# Mutational analysis of a nanobody designed against FosX

## The starting design

The starting design was a 121-residue nanobody that sat against a largely helical, acidic surface of the fosfomycin resistance protein FosX from Listeria innocua serovar 6a. All structures and outcomes described here were predicted by computation, and none was measured experimentally.

Target sequence: MISGLSHITLIVKDLNKTTTFLEEIFDAEEIYSSGDDTFSLSKEKFFLIAGLWICIMEGESLQERTYNHIAFQIQAEEMDEYIERIKSLGMEIKPERSRVKGEGRSVYFYDYDNHLFELHAGTLEERLKRYHK

Starting nanobody sequence: QVQLQESGGGLVQPGGSLRLSCAASGFHSIELRESWVRQAPGEGREWVSSIRNKGGKTYYADSVKGRFTIARDNVKNTLYLLMDSLKSDDTAVYYCARKAIDSGGQRVQYWGQGTQVTVSS

This is the structural model for those sequences.
Amino acid sequence: MISGLSHITLIVKDLNKTTTFLEEIFDAEEIYSSGDDTFSLSKEKFFLIAGLWICIMEGESLQERTYNHIAFQIQAEEMDEYIERIKSLGMEIKPERSRVKGEGRSVYFYDYDNHLFELHAGTLEERLKRYHK
Amino acid sequence: QVQLQESGGGLVQPGGSLRLSCAASGFHSIELRESWVRQAPGEGREWVSSIRNKGGKTYYADSVKGRFTIARDNVKNTLYLLMDSLKSDDTAVYYCARKAIDSGGQRVQYWGQGTQVTVSS
Repeated sequence: MISGLSHITLIVKDLNKTTTFLEEIFDAEEIYSSGDDTFSLSKEKFFLIAGLWICIMEGESLQERTYNHIAFQIQAEEMDEYIERIKSLGMEIKPERSRVKGEGRSVYFYDYDNHLFELHAGTLEERLKRYHK
Repeated sequence: QVQLQESGGGLVQPGGSLRLSCAASGFHSIELRESWVRQAPGEGREWVSSIRNKGGKTYYADSVKGRFTIARDNVKNTLYLLMDSLKSDDTAVYYCARKAIDSGGQRVQYWGQGTQVTVSS
């Protein structure tokens, strides 16, 4: 039986740059770094973001940008702060938000390796209410 | 137990300046970032400014950029907000907040009790 999500692995060109990205935007907690001592696939680091295990491994960036993404949930009143964090790293925001009452706001942005992230101020339950009418 | 206490609020004329302080005590967790948040009468909370503990990077809402400065004194465990060129729109209760990881590894946010800032001619 699957009991949950274990972790997500992202391949990144520059571990230190992505560490700053994860820490500044998501308040990620670094819990492991291979440094130069690993003989596995490549250098790697492990982070926790709200209890989720994120692994980053050194390697080549994605060649193209797609709509494949990871979404983290935030509170609506926090959105402006997160937007400023994203802008402070020089990243372009691709906002897809609704002004309809009850729909959550979202902001979309790419990291340095063409991984798409979303911050979403809403719940699955709220979204399904909109779809089922 | 973590306690945050704001001070330095008051009545000031438009164009004036104030310095808010937030003293922290009883802190037993890993600090991530500290913030100022304000709430005007009849309105929701509005994020004003944040500072990251690691590296000291600062962030400002568009409404206060160029007028407000956030700073932290790590020796005194005190957060500051230097407010210049105050406008009537800045009238609010100002709260400090601290995001941290507690001793059990959980993300928590602590709030102060607030200090009133009134900008009035």

Residues are numbered sequentially along each chain, without an antibody numbering scheme.

The nanobody met the target mainly with basic side chains. In CDR1, R33 formed a salt bridge with target D27. In CDR2, R52, K54 and K57 paired with the target's E23/E24 patch, S50 hydrogen-bonded to target E81, and Y59 lay against target R85 and S88. In CDR3, K99 bridged target E78 and E81, while R107 engaged target D27. The framework also took part, with W47 resting on target D80, E81 and E84, and K65 pairing with the last of these.

Each design was made from, and compared with, the best design up to that point, termed the reference.

## R52L and K99Y

The main point about R52L with K99Y is that the pair greatly weakened the predicted interaction. Binder R52 had formed salt bridges with target E23 and E24, and K99 with target E78 and E81. Without these charges the nanobody could not be placed reliably, and the effects of the two mutations could not be separated.

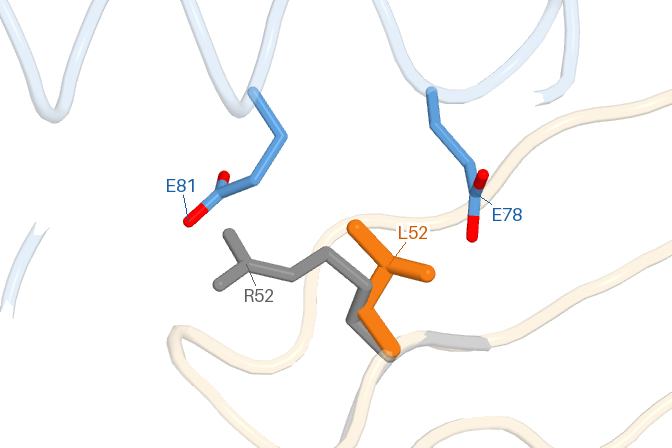
R52L, with the old binder laid onto the new pose, showing the old side chain in gray, the new in orange, and target E78 and E81 in blue. These views use one predicted model apiece and draw its polar contacts as dashes; the text goes by what most predictions agree on, which may be fewer bonds.

## D102T and R107T

According to the predictions, D102T with R107T appeared to be neutral for binding. Binder position 102 made no persistent contact in either form. T107 gave up the arginine's hold on target D27 and only grazed target A50, while binder R33 gained salt bridges with target E78 and E81, possibly in compensation. The starting design remained the reference.

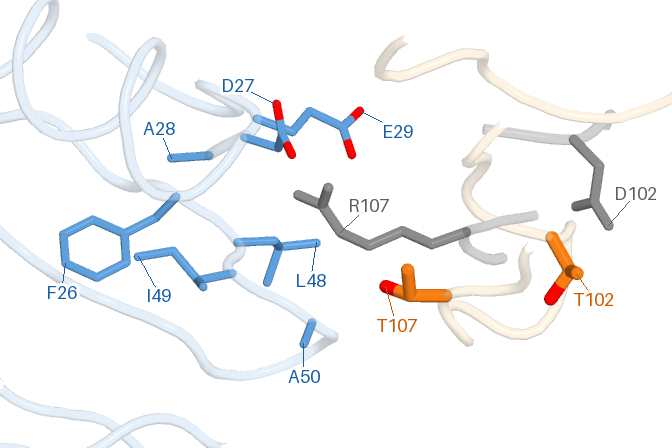
D102T and R107T, shown with target D27, E29 and A50.

## Y59N and R107W

In the Y59N and R107W variant, the modelled interaction was weakened. Binder N59 still contacted target R85 and hydrogen-bonded to target S88, but W107 lost target D27 and merely brushed target E29. Binder R52 and K54 also lost their salt bridges to the target's E23/E24 patch, so the cost may have been spread across the interface.

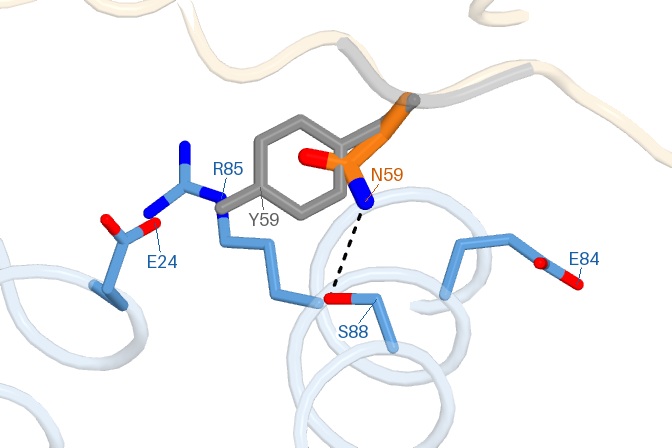
Y59N, shown with target E24, E84, R85 and S88.

## K57T

With K57T, predicted binding came out slightly weaker than for the reference. The lysine had formed a salt bridge with target E24 and a hydrogen bond with target S88. Threonine, shorter and uncharged, scarcely reached the glutamate, which probably accounted for the small loss.

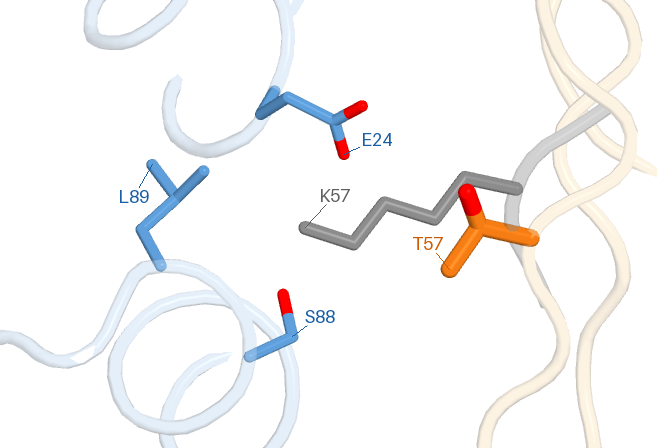
K57T, shown with target E24, S88 and L89.

## R33D and Y59W

The net effect of R33D with Y59W was a slight strengthening of the predicted interaction. Binder R33 had lain near the like charge of target R85, whereas D33 formed a salt bridge with it, although close to the acidic target residues D27 and E81. The broader ring of W59 covered target E24, E84 and R85 and hydrogen-bonded to target S88. This design alone could not apportion the gain, and both mutations entered the reference.

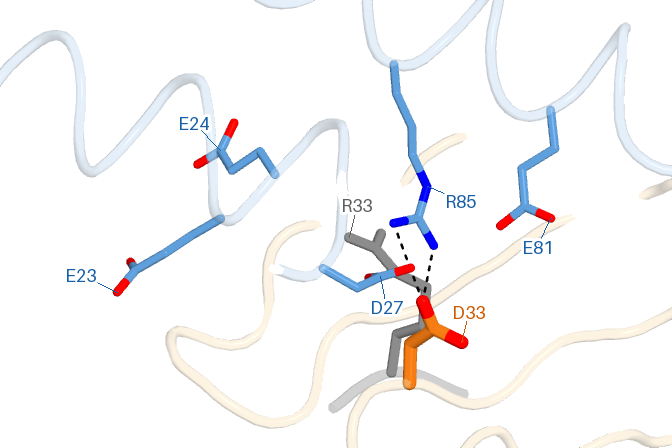
R33D, shown with target D27, E81 and R85.

## D33K and R52L

By computation, D33K with R52L appeared to compromise binding. Binder K33 exchanged the salt bridge to target R85 for bridges to target E78 and E81. R52, which in this reference bonded to the backbone of target E23 and paired with target D27, gave way to a leucine that made only glancing contact. That loss may have outweighed the new pairing.

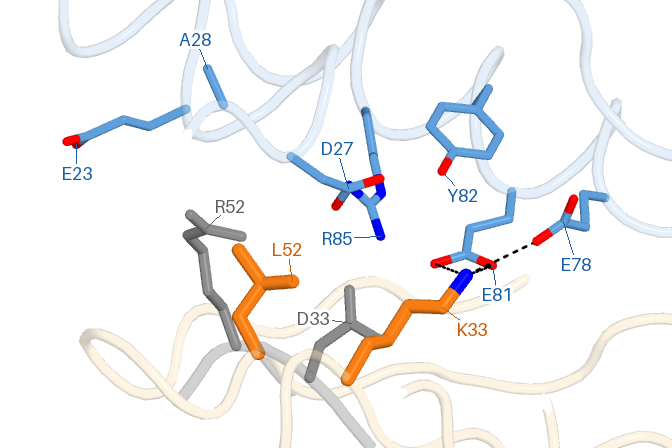
D33K and R52L, shown with target E23, D27, E78, E81 and R85.

## D33L and R107L

In the D33L and R107L variant, the predicted interaction was greatly weakened. Binder L33 could not pair with target R85. L107 lost a salt bridge with target D27 and hydrogen bonds to the backbone of target F26 and D27. Neither leucine packed closely in return, suggesting that polar contacts had been surrendered for little hydrophobic burial.

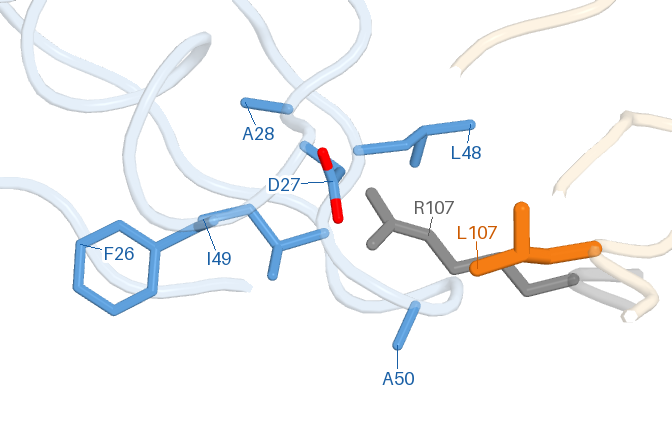
R107L, shown with target F26, D27, I49 and A50.

## W59S

With W59S, computed binding came out far weaker than for the reference. The tryptophan had spread over target E24, E84 and R85, whereas serine only skimmed target E81, and the nanobody shifted on the target. A large side chain here probably helped to seat the binder against the helices.

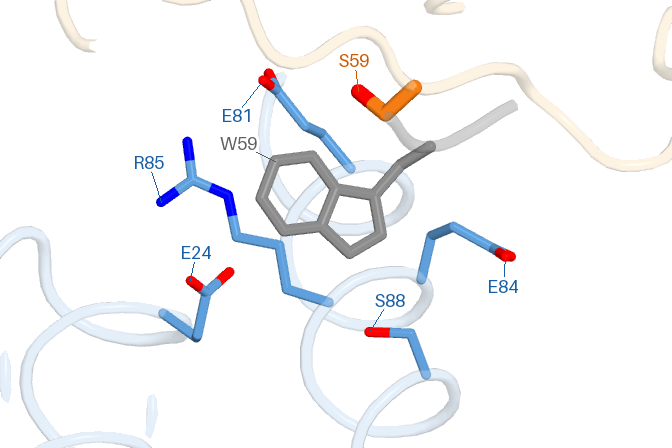
W59S, shown with target E24, E81, E84 and R85.

## D33W

The essential result for D33W was a slightly weaker predicted interaction. Binder W33 lost the salt bridge to target R85, but lay against target E24, D27 and R85 and hydrogen-bonded to the aspartate. Binder R107 also lost its salt bridge with target D27. The added packing seemed to repay much of the lost charge pairing.

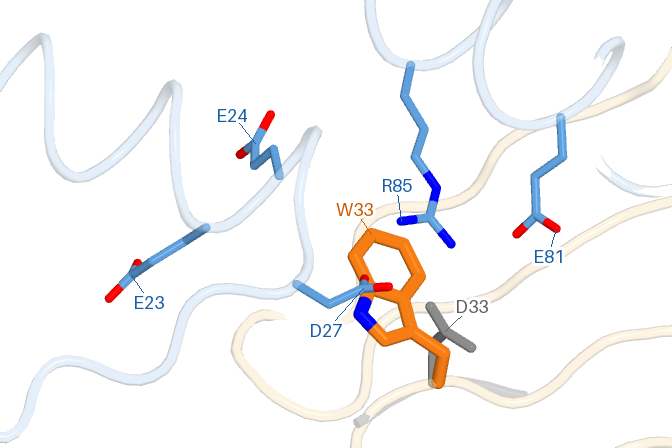
D33W, shown with target E24, D27 and R85.

## I30Y and S50R

In the calculations, I30Y with S50R appeared to compromise binding severely. Binder I30 had been marginal to the interface, while S50 had hydrogen-bonded to target E81, and the new design had no dependable placement. Arginine may have been too bulky for the serine's site despite its complementary charge, although I30Y could also have been responsible.

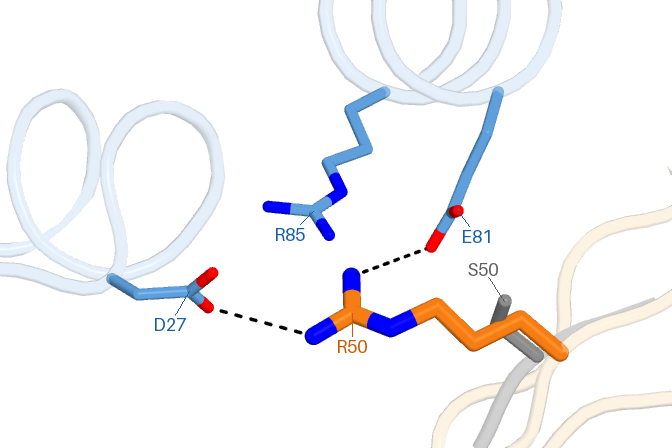
S50R, shown with target D27, E81 and R85.

## W59Y

In the W59Y variant, the modelled interaction was slightly strengthened. The restored tyrosine kept an aromatic ring against target E84 and R85 and hydrogen-bonded to target E24 and S88. Binder R52 regained its salt bridge with target E24 as K57 lost its own. This design became the reference. It differed from the start only by R33D, which indicated that the aspartate had supplied the earlier gain.

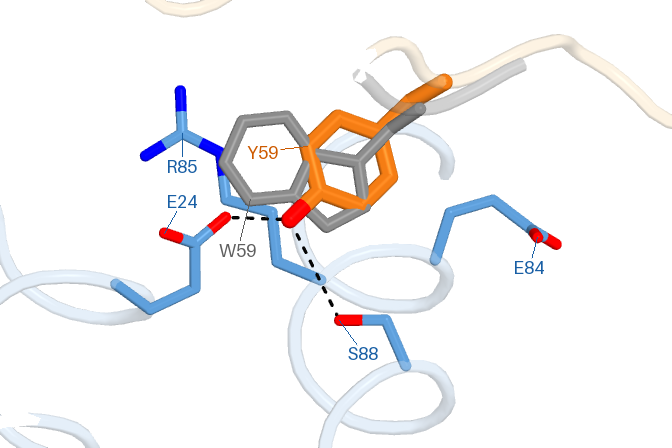
W59Y, shown with target E24, E84, R85 and S88.

## K99Y

With K99Y, predicted binding came out weaker than for the reference. The lysine's salt bridges to target E78 and E81 disappeared, and the tyrosine found no lasting contact. Binder D33 also lost its pairing with target R85. New backbone hydrogen bonds from CDR3 to target A50 and G51 apparently did not make up for leaving the glutamates without their partner.

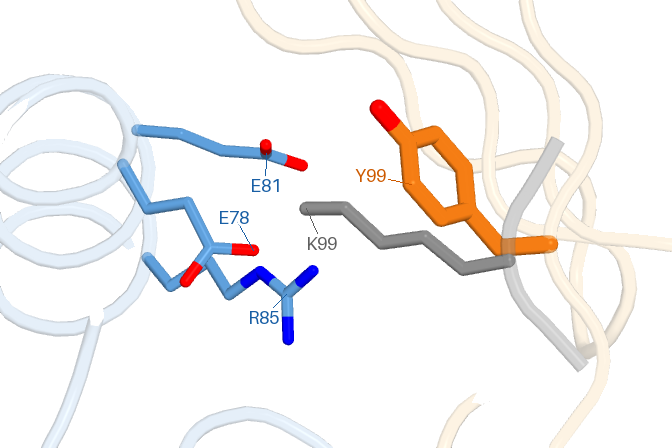
K99Y, shown with target E78, E81 and R85.

## Q106Y

What can be said of Q106Y is that it probably weakened the predicted interaction. Neither side chain at this CDR3 position contacted the target consistently, so the contacts did not explain the result.

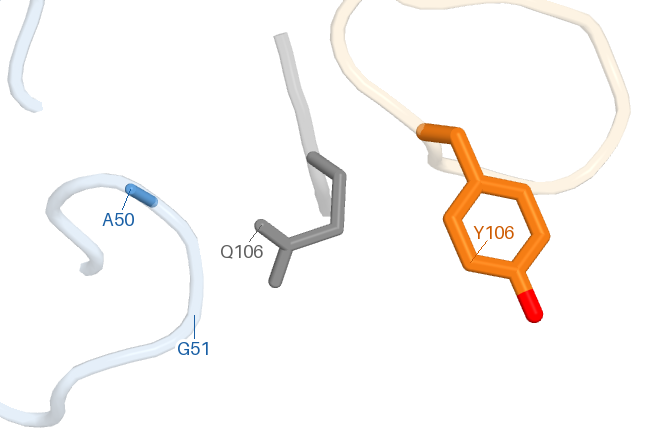
Q106Y, shown with target A50 and G51.

## R52L

As modelled, R52L alone appeared to compromise binding. The arginine had paired with target E24 and D27 and bonded to the backbone of target E23, whereas leucine only rested on target E24. Binder Y59 lost its hydrogen bonds as well. This acidic site seemed to need the charge and hydrogen-bond donors of the arginine.

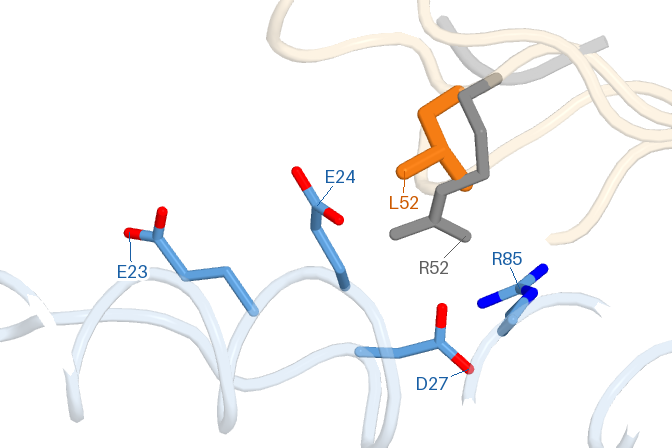
R52L, shown with target E23, E24, D27 and R85.

## G55S

In the G55S variant, the predicted interaction was slightly strengthened. The CDR2 glycine had made no regular contact, while serine hydrogen-bonded to target E24, and neighbouring binder K54 came to lie against target E23. These small additions plausibly explained the gain, and G55S was carried forward.

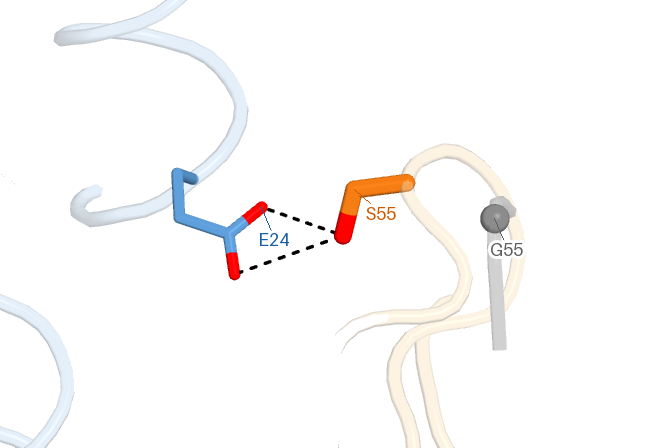
G55S, shown with target E24.

## D33K and R52L in the S55 background

With D33K and R52L, computed binding came out weaker than for the reference, as it had before. Binder K33 again paired with target E78 and E81. L52 kept contact with target R85 but lost the polar bonds to target E23 and D27, and binder S55 lost its hydrogen bond. Since R52L had been unfavourable alone, it was the likelier cause.

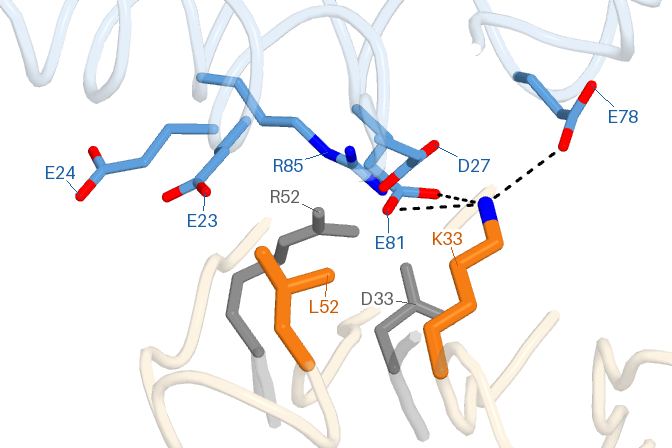
D33K and R52L, shown with target E23, D27, E78, E81 and R85.

## D33K and K99Y

The main point about D33K with K99Y is that the pair slightly strengthened the predicted interaction. Binder K33 took over the salt bridges to target E78 and E81, while Y99 settled against target E78. Framework R45 gained contact with target E77, although binder S55 lost its bond to target E24. K99Y alone had been unfavourable, so tyrosine was probably acceptable here because the positive charge now came from CDR1. Both mutations entered the reference.

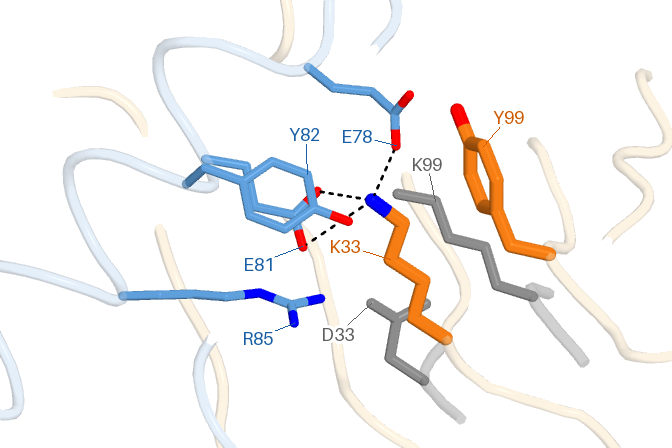
D33K and K99Y, shown with target E78, E81, Y82 and R85.

## R52Y and R107H

According to the predictions, R52Y with R107H appeared to compromise binding severely. Binder R52 had paired with target E24 and D27, and R107 had bonded to the backbone of target F26 and D27. No reliable arrangement of the complex emerged, perhaps because the largely uncharged rings could not reproduce those contacts. Neither mutation was tested alone, and neither was kept.

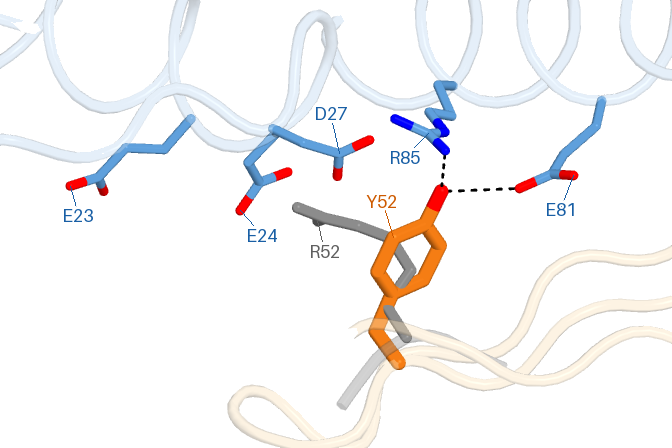
R52Y, shown with target E23, E24, D27 and R85.

## The final design

The best design overall carried R33K, G55S and K99Y relative to the start. Although each accepted step was slight, it was predicted to bind far better than the starting design, with moderate confidence in the modelled interface.

Final nanobody sequence: QVQLQESGGGLVQPGGSLRLSCAASGFHSIELKESWVRQAPGEGREWVSSIRNKSGKTYYADSVKGRFTIARDNVKNTLYLLMDSLKSDDTAVYYCARYAIDSGGQRVQYWGQGTQVTVSS

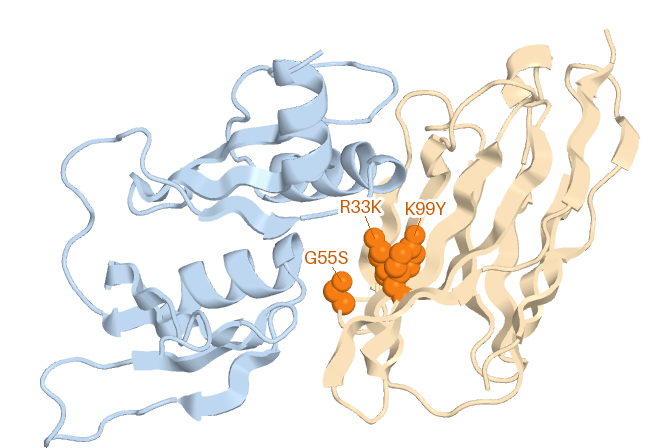
The whole final complex, with the target in pale blue, the binder in pale orange, and the side chains of R33K, G55S and K99Y as orange spheres.

## What FosX wants from a binder

The predictions favoured a positive side chain at each of two acidic patches. At target E23, E24 and D27 this was binder R52, and every design that replaced it fared worse. At target E78 and E81 it was a lysine, supplied from either binder position 99 or 33. These two positions are best chosen together: with K99 present, aspartate at 33 was preferred and paired with target R85, whereas the best design combined K33 with Y99.

The predictions also favoured an aromatic residue at binder position 59 against target E84 and R85, with tyrosine slightly ahead of tryptophan. Binder K57 and S55 gave small benefits near target E24, although the serine's hydrogen bond did not persist. Binder R107 held the backbone of target F26 and D27, but it was never mutated alone, and threonine was tolerated alongside D102T. Framework R45, W47 and K65 contacted the target helix from E77 to E84 and were not varied.

The changes to avoid, on this computed evidence, were removing the charge at binder position 52, placing a small residue at 59, and leaving target E78 and E81 without a basic partner. Leucines at both 33 and 107 were also strongly disfavoured, as was arginine at 50 together with tyrosine at 30.